A methionine on a loop of the target lay against the framework of the starting nanobody, surrounded by aromatic and small hydrophobic side chains. The target was a BrnT family toxin from Nocardia, possibly a single domain of it. All structures and binding changes were computed, and none was measured at the bench.

Target sequence: MDLVCISNVIRWIVFEFLWSDESEAHIARHNVIPSEVEEAARRPHHYYRGREDTTVLLGKTYAGRYLFVVLAEAMDGRSYVVTARDMEEIERKAYERKAR

Starting nanobody: QVQLQESGGGLVQAGDSLRLSCAASGRTSSITSMGWFRQAPGKEREFVAASGSTSNLRDSVKGRFTISRNNAKNTVYLQMNSLKPEDTAVYYCVAMVIREYGDLDDYAAKRYWGQGTQVTVSS

Predicted structure:
């Protein structure tokens, strides 16, 4: 389970986020709103396996904001946002090398 | 770190009802959601229901099944009404745990599964 399963990763990253009051409040601590996360996922991005069953998404909003997003697959297959914040410099460099 | 114990399965006839229960023990404070999957012989495990801000149910069971949760007891329930032979399966309880490690930006997620309870619906 440490490696991302091809079908599961594709299915839960795809297009539908599961938002809750808790997850929205959590990312608000970093001045991030849900629409920015959804933009980062729709635009060229890079993702990789995070700790345990998480996925890290490095993406950029239409306004040019670089976001570091941690996702987990919800039970129904939607993407649950665990956290989202601005990238640090090392993460931005990784994004610039790898995102398409 | 989380253990799940299902109960309430059995053999019933089409049209009957059953109520499944799943009690969580261990480090339950990190559980963010609980739900049910099922697996019929020769088929892949499939989502049935999850508890959350709103109930989410597989389309084929909407109107027949309902899910509820008692947070004080860390227990989730699946009420199954108007059972059909097609509902025959092993039903698994599942819990999602999200934890923060170390700094605020080091998160992990993990699913814990029960051993399953058999539901058999005869025609």
């Amino acid at each position: 389970m440490d490696l991302v399963c091809i079908s599961n990763v594709i299915r839960w990253i795809v297009f539908e986020f599961l938002w809750s009051d808790e997850s929205e409040a959590h990312i608000a601590r970093h001045n991030v709103i849900p629409s920015e996360v959804e933009e980062a996922a729709r635009r060229p991005h890079h993702y990789y396996r995070g700790r345990e069953d998480t996925t890290v998404l490095l993406g950029k909003t239409y306004a040019g904001r670089y976001l570091f997003v941690v996702l987990a697959e919800a039970m129904d297959g939607r993407s649950y946002v665990v956290t989202a914040r601005d990238m640090e410099e090392i993460e931005r460099k990784a994004y610039e090398r790898k995102a398409r | 770190q989380v253990q799940l114990q299902e109960s309430g399965g059995g053999l019933v006839q089409a049209g009957d009802s059953l109520r499944l229960s799943c009690a969580a023990s261990g480090r339950t404070s990190s559980i963010t959601s609980m739900g049910w999957f099922r697996q019929a012989p020769g088929k892949e495990r499939e989502f049935v229901a999850a508890s959350g801000s709103t109930s989410n149910l597989r389309d084929s069971v909407k109107g027949r099944f309902t899910i509820s949760r008692n947070n004080a007891k860390n227990t989730v329930y699946l009420q199954m009404n108007s059972l059909k032979p097609e509902d025959t399966a092993v039903y698994y309880c599942v819990a999602m745990v999200i934890r923060e490690y170390g700094d605020l930006d080091d998160y992990a997620a993990k699913r814990y599964w029960g051993q399953g309870t058999q539901v058999t619906v005869s025609s």

Numbering ran sequentially along each chain, without an antibody scheme. The methionine, Met75, touched the binder's Phe37, Phe47, Ala50 and Val94. The binder's CDR2 met the neighbouring Asp76, while CDR3 spread over the target's Arg51 to Asp53, Glu73, Tyr80, Val82 and the helix residue His26. Each variant was built on the best design so far, called the parent sequence.

Following G35L/A109S, the binder was predicted to bind far less tightly than the parent sequence. Its Gly35, in CDR1, had grazed the target's Met75, and Ala109, in CDR3, had shared a backbone hydrogen bond with the target's Asp53. No reliable pose emerged. Leucine may have crowded the methionine, but the two edits could not be separated.

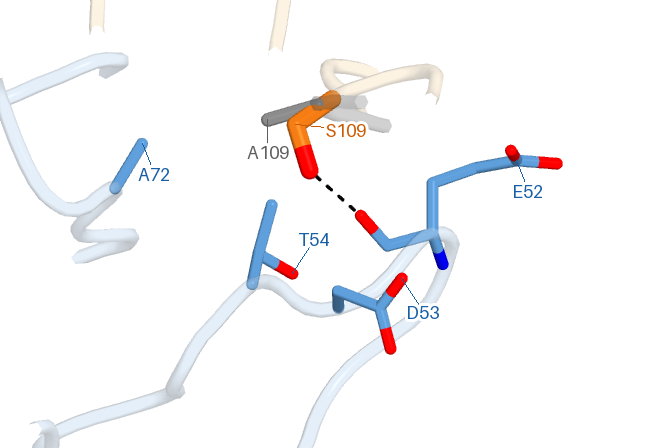
A109S beside the target's Glu52, Asp53, Thr54 and Ala72, with the old side chain gray, the new one orange and target residues blue. The close-ups each come from a single predicted structure, whose polar contacts are dashed; only those that persist from model to model count as bonds in the text.

G35S/N56S greatly weakened the predicted interaction, and the complex could not be modelled with confidence. The binder's Asn56 had packed against the target's Asp76 and hydrogen bonded to it. A shorter serine might have fallen out of reach, while serine at position 35 added a polar group near the target's Met75.

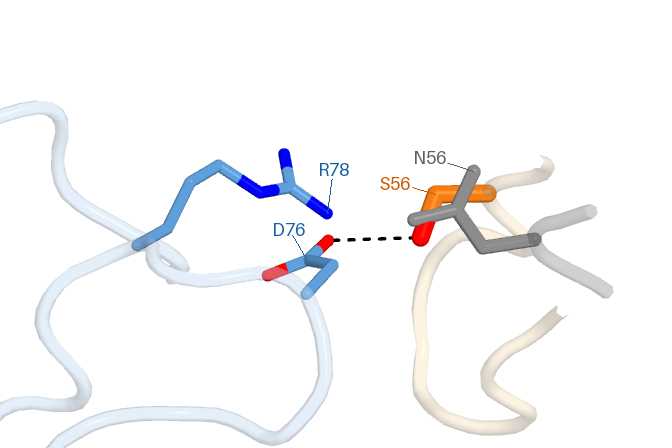
N56S near the target's Asp76 and Arg78.

For G35S/Y101H, predicted affinity was far lower than for the parent sequence. The binder's Tyr101, in CDR3, had rested against the target's Arg51, a common pairing of aromatic ring and arginine. With no dependable pose, the effect of the smaller histidine was unknown, although the recurring change at Gly35 drew suspicion.

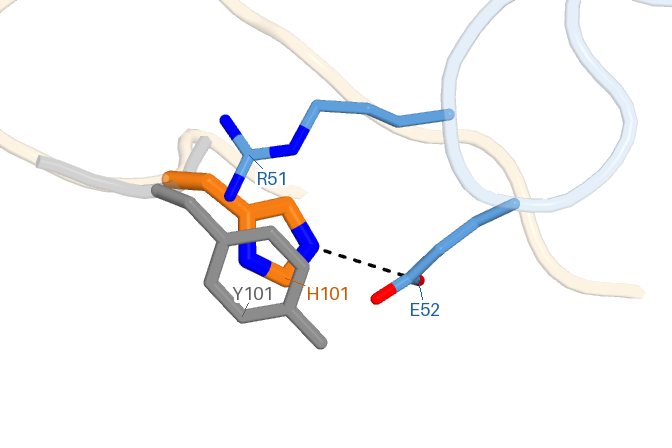
Y101H near the target's Arg51 and Glu52.

One would expect V94Y/A109F to bind far more weakly than the parent sequence. Both edits put large rings in place of small side chains, where the binder's Val94 had touched the target's Met75 and Ala109 had paired with the backbone of Asp53. Crowding at either site was plausible, but no convincing pose was available to confirm it.

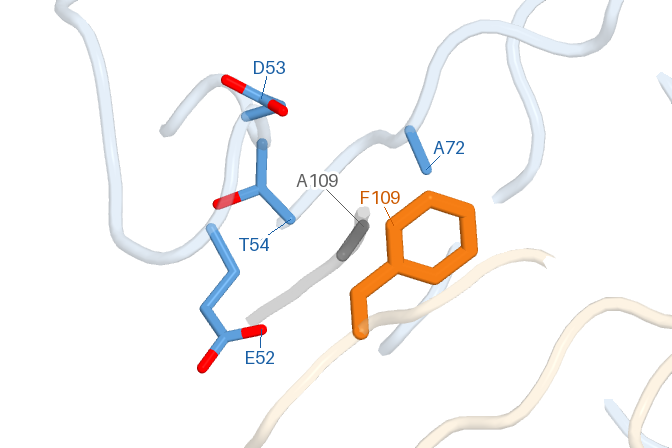
A109F beside the target's Glu52, Asp53, Thr54 and Ala72.

With T32N/R99Y, the binder was predicted to bind more tightly. Neither original residue had kept a steady contact with the target. Now Asn32 in CDR1 hydrogen bonded to the target's Tyr80, and Tyr99 in CDR3 to its Glu52. Both polar side chains had found partners, though their shares of the gain were unresolved. This variant became the parent sequence.

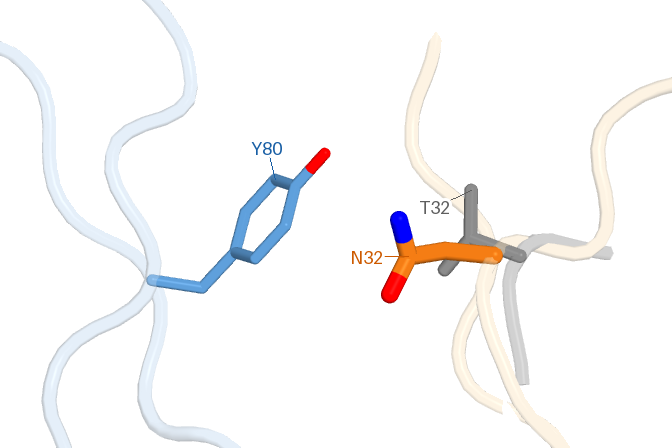
T32N beside the target's Tyr80.

A95F/D106E weakened the modelled interaction. In CDR3, Glu106 kept the packing and salt bridge that aspartate had made with the target's Arg51, and Phe95 only brushed Met75, as alanine had. The binder's Tyr107 even gained packing against the target's Val70. These contacts did not explain the decline, and the edits were dropped.

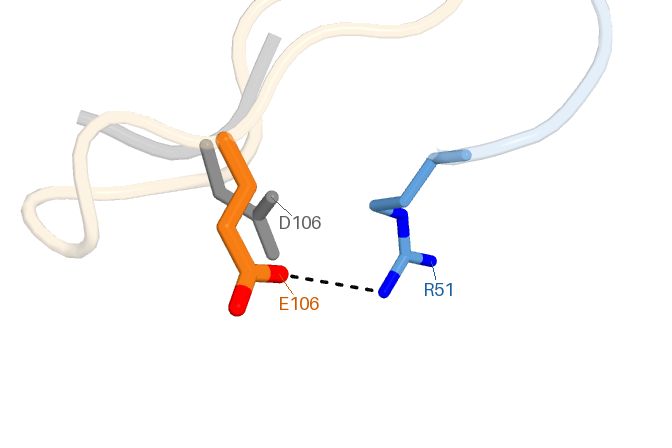
D106E beside the target's Arg51.

Computed affinity for G35I/K110L was far lower, with no trustworthy pose. The binder's Lys110 had only skimmed the target's Glu52 and Asp53, so leucine removed a positive charge near an acidic loop. Isoleucine meanwhile brought a branched side chain to the glycine position beside the target's Met75. Either could have contributed.

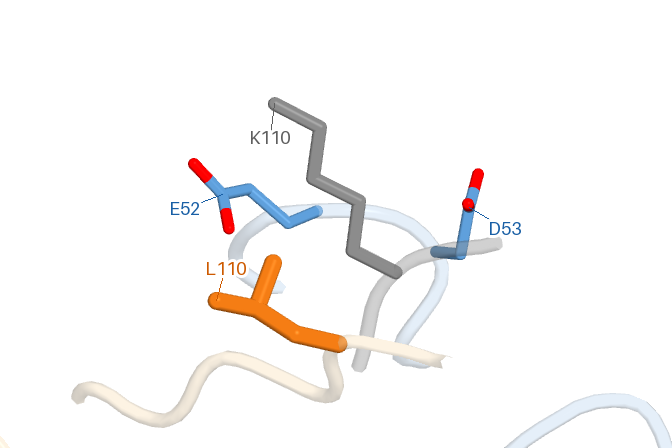
K110L near the target's Glu52 and Asp53.

S55T/A108G was expected to bind about as tightly as the parent sequence, which was retained. Binder position 55, in CDR2, had no steady target contact with either side chain. Glycine at 108 gave up most of alanine's packing on the target's Arg51 and Glu52. The binder's Asp106 also lost packing on Arg51, while Tyr101 gained some on Glu52, perhaps compensating.

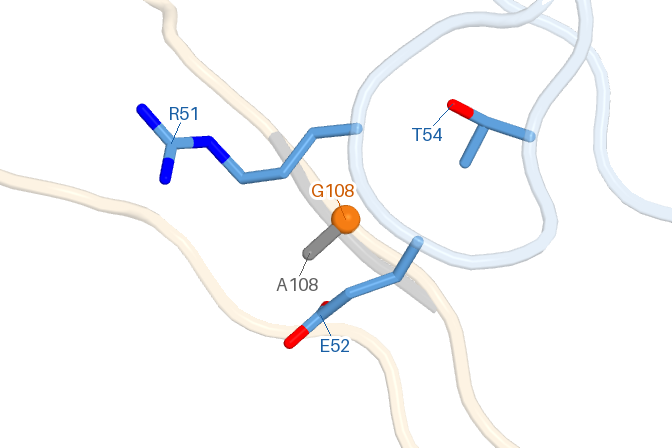
A108G near the target's Arg51, Glu52 and Thr54.

Following L57Y/Y99P, predicted binding was less tight. Binder position 57 stayed clear of the target, but proline removed Tyr99's hydrogen bond to the target's Glu52 and may have reshaped CDR3. The binder's Tyr101 left Arg51, and its Asp105 came near the like-charged Glu88 of the target. New contacts from the binder's Lys110 to Glu52 and Arg111 to Asp53 apparently did not make up for this.

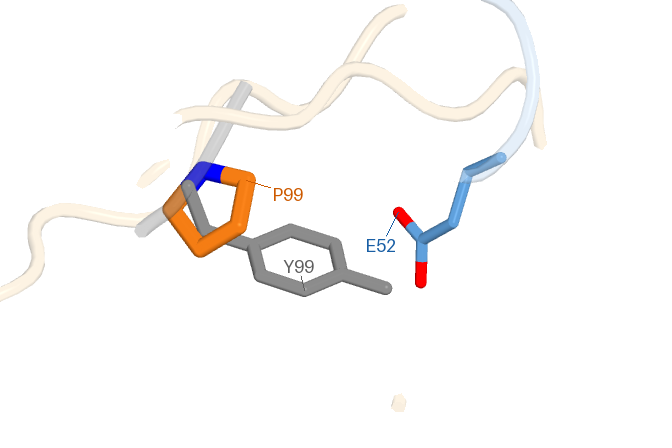
Y99P near the target's Glu52.

G35S/V94A sharply weakened the predicted interaction and left the pose uncertain. Both binder positions bordered the target's Met75. Alanine would offer it less hydrophobic surface than valine had, and serine would add a hydroxyl nearby. Trimming one side chain evidently did not accommodate enlarging the other.

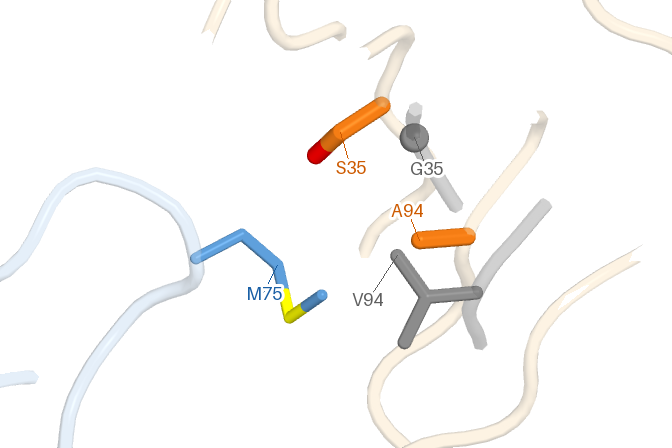
V94A and G35S around the target's Met75.

For Y101E/A109H, modelled affinity was far lower. Glu101 lost tyrosine's contact with the target's Arg51 despite its complementary charge, and His109 packed on the target's Ala72 without the backbone bond to Asp53. The binder's Tyr107 traded the target's His26 and Thr83 for Thr54 and Val70, while Met96 gained Ala74 and Asp106 lost packing on Arg51. CDR3 seemed to have shifted into a poorer fit.

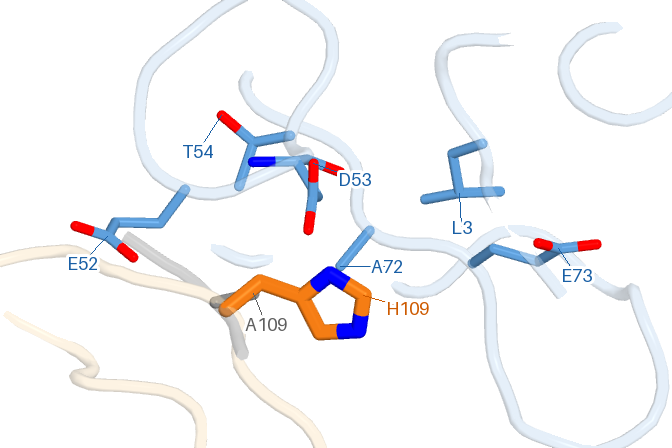
A109H among the target's Glu52, Asp53, Thr54, Ala72 and Glu73.

One would expect A95D/M96F/Y101W/Y107G to bind far more weakly. Glycine removed the binder's Tyr107 ring, which had hydrogen bonded to the target's His26 and packed on Val82 and Thr83. Asp95 put a charge at the fringe of Met75, and the binder's Asp106 lost its hold on Arg51. Trp101 still lay on the target's Arg51, Phe96 packed on Ala72 and Met75, and the binder's Lys110 and Arg111 gained bonds to Glu52 and Asp53. No single edit could be blamed.

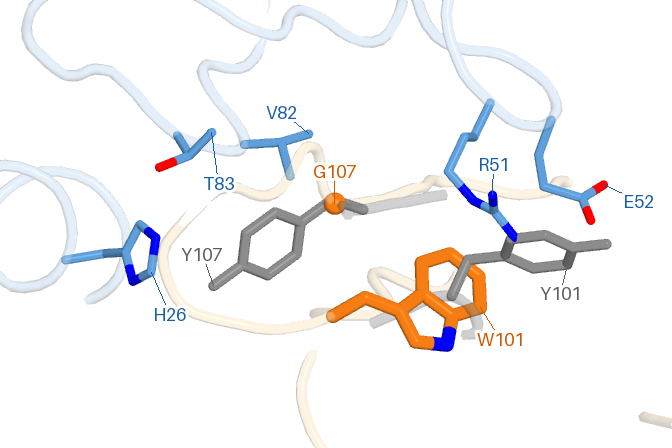
Y107G and Y101W with the target's His26, Arg51, Glu52, Val82 and Thr83.

With Y107S/R111Y, predicted binding stayed about level, and the parent sequence stood. Ser107 kept only the contact with the target's Thr83. Where Arg111 had hydrogen bonded to the target's backbone at Glu73 and Ala74, Tyr111 bonded to Glu73, Met75 and Asp53 and packed on Met75. The binder's Met96, Asp105 and Lys110 also gained packing. The ring at 107 thus appeared dispensable, at least alongside these gains.

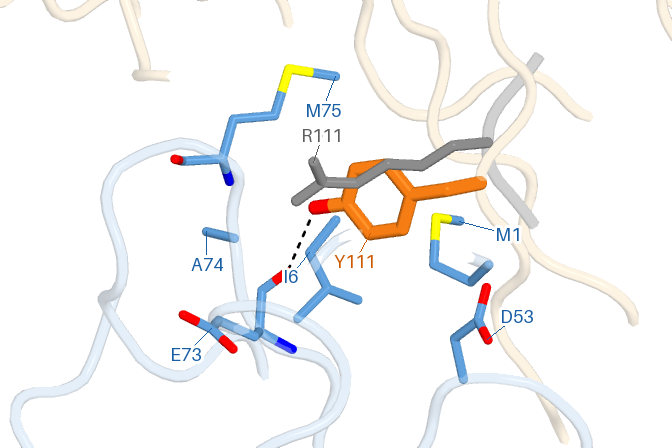
R111Y near the target's Asp53, Glu73, Ala74 and Met75.

G35M/Y99I/Y101H/A108P greatly weakened the computed interaction, and no credible pose was found. Isoleucine could not reproduce Tyr99's hydrogen bond to the target's Glu52, while histidine and proline replaced binder residues that had packed on Arg51. Methionine again filled the glycine position near the target's Met75. The causes could not be disentangled.

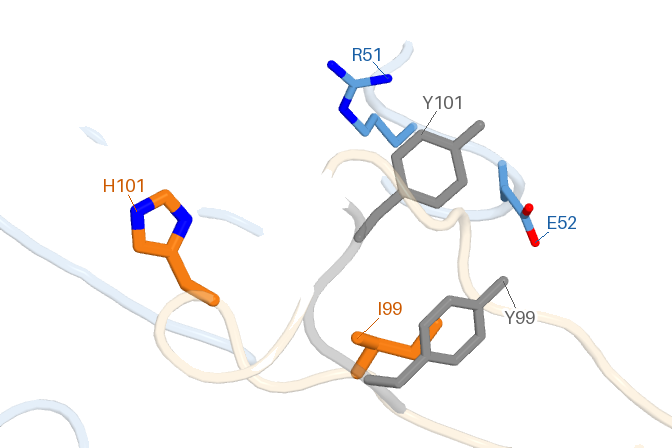
Y101H and Y99I near the target's Arg51 and Glu52, with the variant laid onto the earlier design's pose.

Predicted affinity for D106Q/K110S was similar to that of the parent sequence, and neither edit was kept. Gln106 still packed on the target's Arg51 but could not form aspartate's salt bridge. Ser110 hydrogen bonded to the target's Glu52, which lysine had only skimmed. Either the changes offset each other or the salt bridge contributed little.

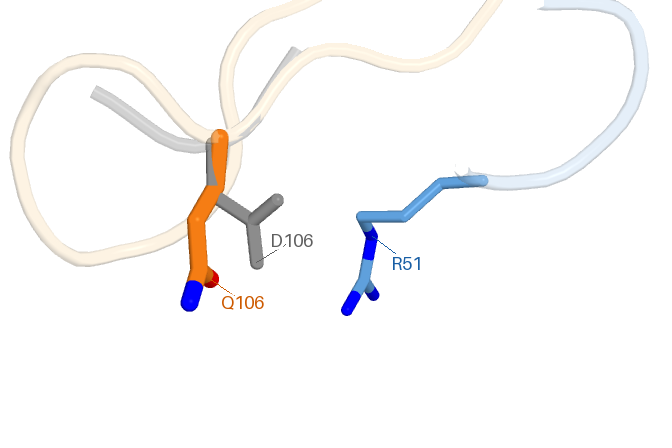
D106Q beside the target's Arg51.

M34Q/Y101R/D106G/R111K was expected to bind about as tightly and was not carried forward. Gly106 gave up the salt bridge to the target's Arg51, and Arg101 formed one with Glu52 at the price of approaching that like-charged arginine. Lys111 kept the bond to the target's Glu73 backbone but lost Ala74, and Gln34 grazed Met75 as methionine had. The binder's Thr54 and Met96 gained packing on the target's Leu18 and Ala74. Gains and losses seemed to balance.

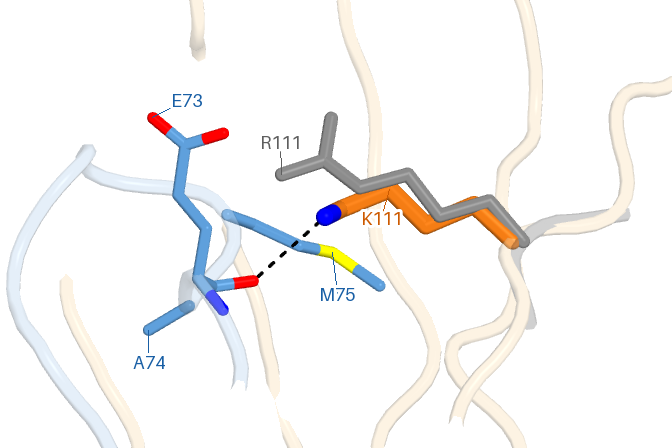
R111K near the target's Glu73, Ala74 and Met75.

Following M96L/R111K, the binder was predicted to bind more tightly. Leu96, like methionine, only brushed the target around Glu73 and Met75. Lys111 lost arginine's bond to Ala74, but kept the one to the Glu73 backbone, formed a salt bridge with that residue and packed on Met75. Lysine's charged tip and hydrocarbon stem suited this mixed patch, although the same edit had brought no net gain in other company. This variant became the parent sequence.

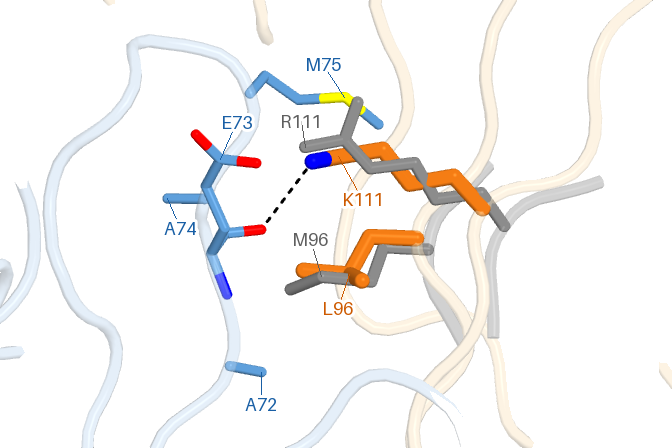
R111K and M96L beside the target's Ala72, Glu73, Ala74 and Met75.

S33A/S53G/N56Y/L104P strengthened the predicted interaction and became the new parent sequence. Where Asn56 had hydrogen bonded to the target's Asp76, Tyr56 packed on Leu18, Met75 and Asp76 and bonded to the Met75 backbone. The binder's Ala33 and Gly53 remained marginal to the target's Met75 and Ser20 respectively, and Pro104 made no steady contact. The broader coverage by tyrosine was the likeliest explanation, though it was not tested alone.

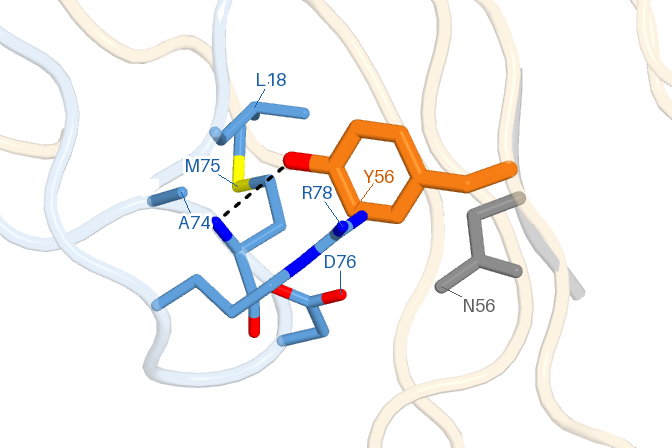
N56Y among the target's Leu18, Ala74, Met75, Asp76 and Arg78.

For N32V/Y99I, modelled affinity was lower than for the parent sequence. Val32 still packed on the target's Tyr80 but could not hydrogen bond to it, and Ile99 lost Glu52. The binder's Tyr56 and Ala109 lost their bonds to the target backbone, and Ile98 left Tyr80. New links from the binder's Tyr101 to Glu52 and Asp105 to Arg85 seemed insufficient, suggesting that polar groups at 32 and 99 helped seat the loops.

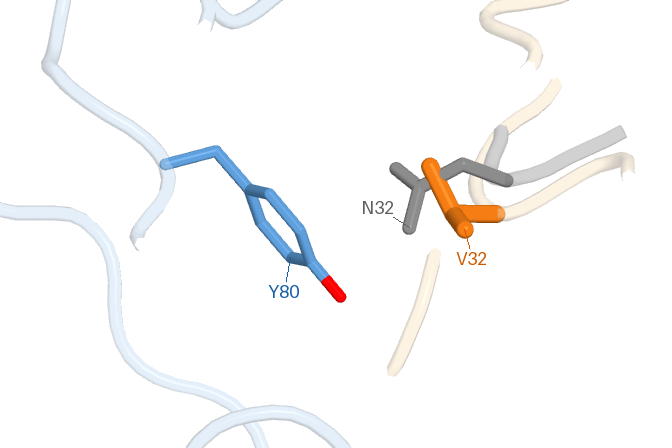
N32V beside the target's Tyr80.

The best design overall carried T32N/S33A/S53G/N56Y/M96L/R99Y/L104P/R111K. It was predicted to bind far more tightly than the starting nanobody, with a confidently modelled interface.

Final sequence: QVQLQESGGGLVQAGDSLRLSCAASGRTSSINAMGWFRQAPGKEREFVAASGGTSYLRDSVKGRFTISRNNAKNTVYLQMNSLKPEDTAVYYCVALVIYEYGDPDDYAAKKYWGQGTQVTVSS

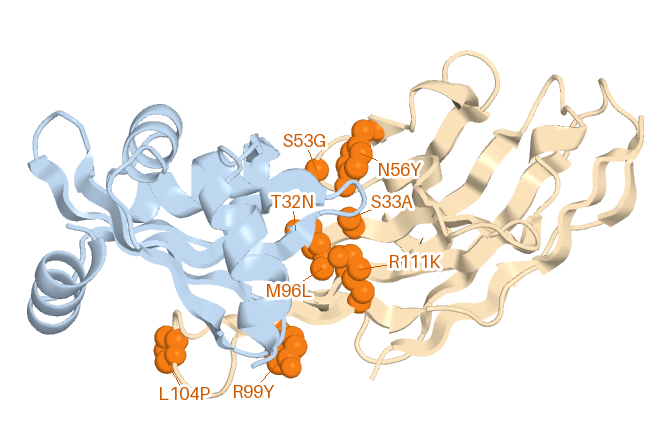
The whole final complex, with the target pale blue, the binder pale orange and side chains that differ from the start as orange spheres.

The predictions favored a hydrophobic seat for the target's Met75, built from the binder's Phe37, Phe47, Ala50 and Val94 and extended by tyrosine at 56 and lysine at 111, which also paired with Glu73. Around it they favored hydrogen bonding side chains, asparagine at 32 for the target's Tyr80 and tyrosine at 99 for Glu52. The binder's Ile98 supplied hydrophobic packing on Tyr80 and Val82, and a small Ala109 accompanied the backbone pairing with Asp53.

Binder positions 106, 107, 108 and 110 each accepted some substitution, and the salt bridge to the target's Arg51 appeared optional. Position 101 was best left as tyrosine, with arginine the only replacement seen in a variant that held level. The predictions argued against changing Gly35, Val94 or Ala109, since every variant that did so fared far worse, and against proline or isoleucine at 99. Because the edits always came in groups, these preferences remained inferences.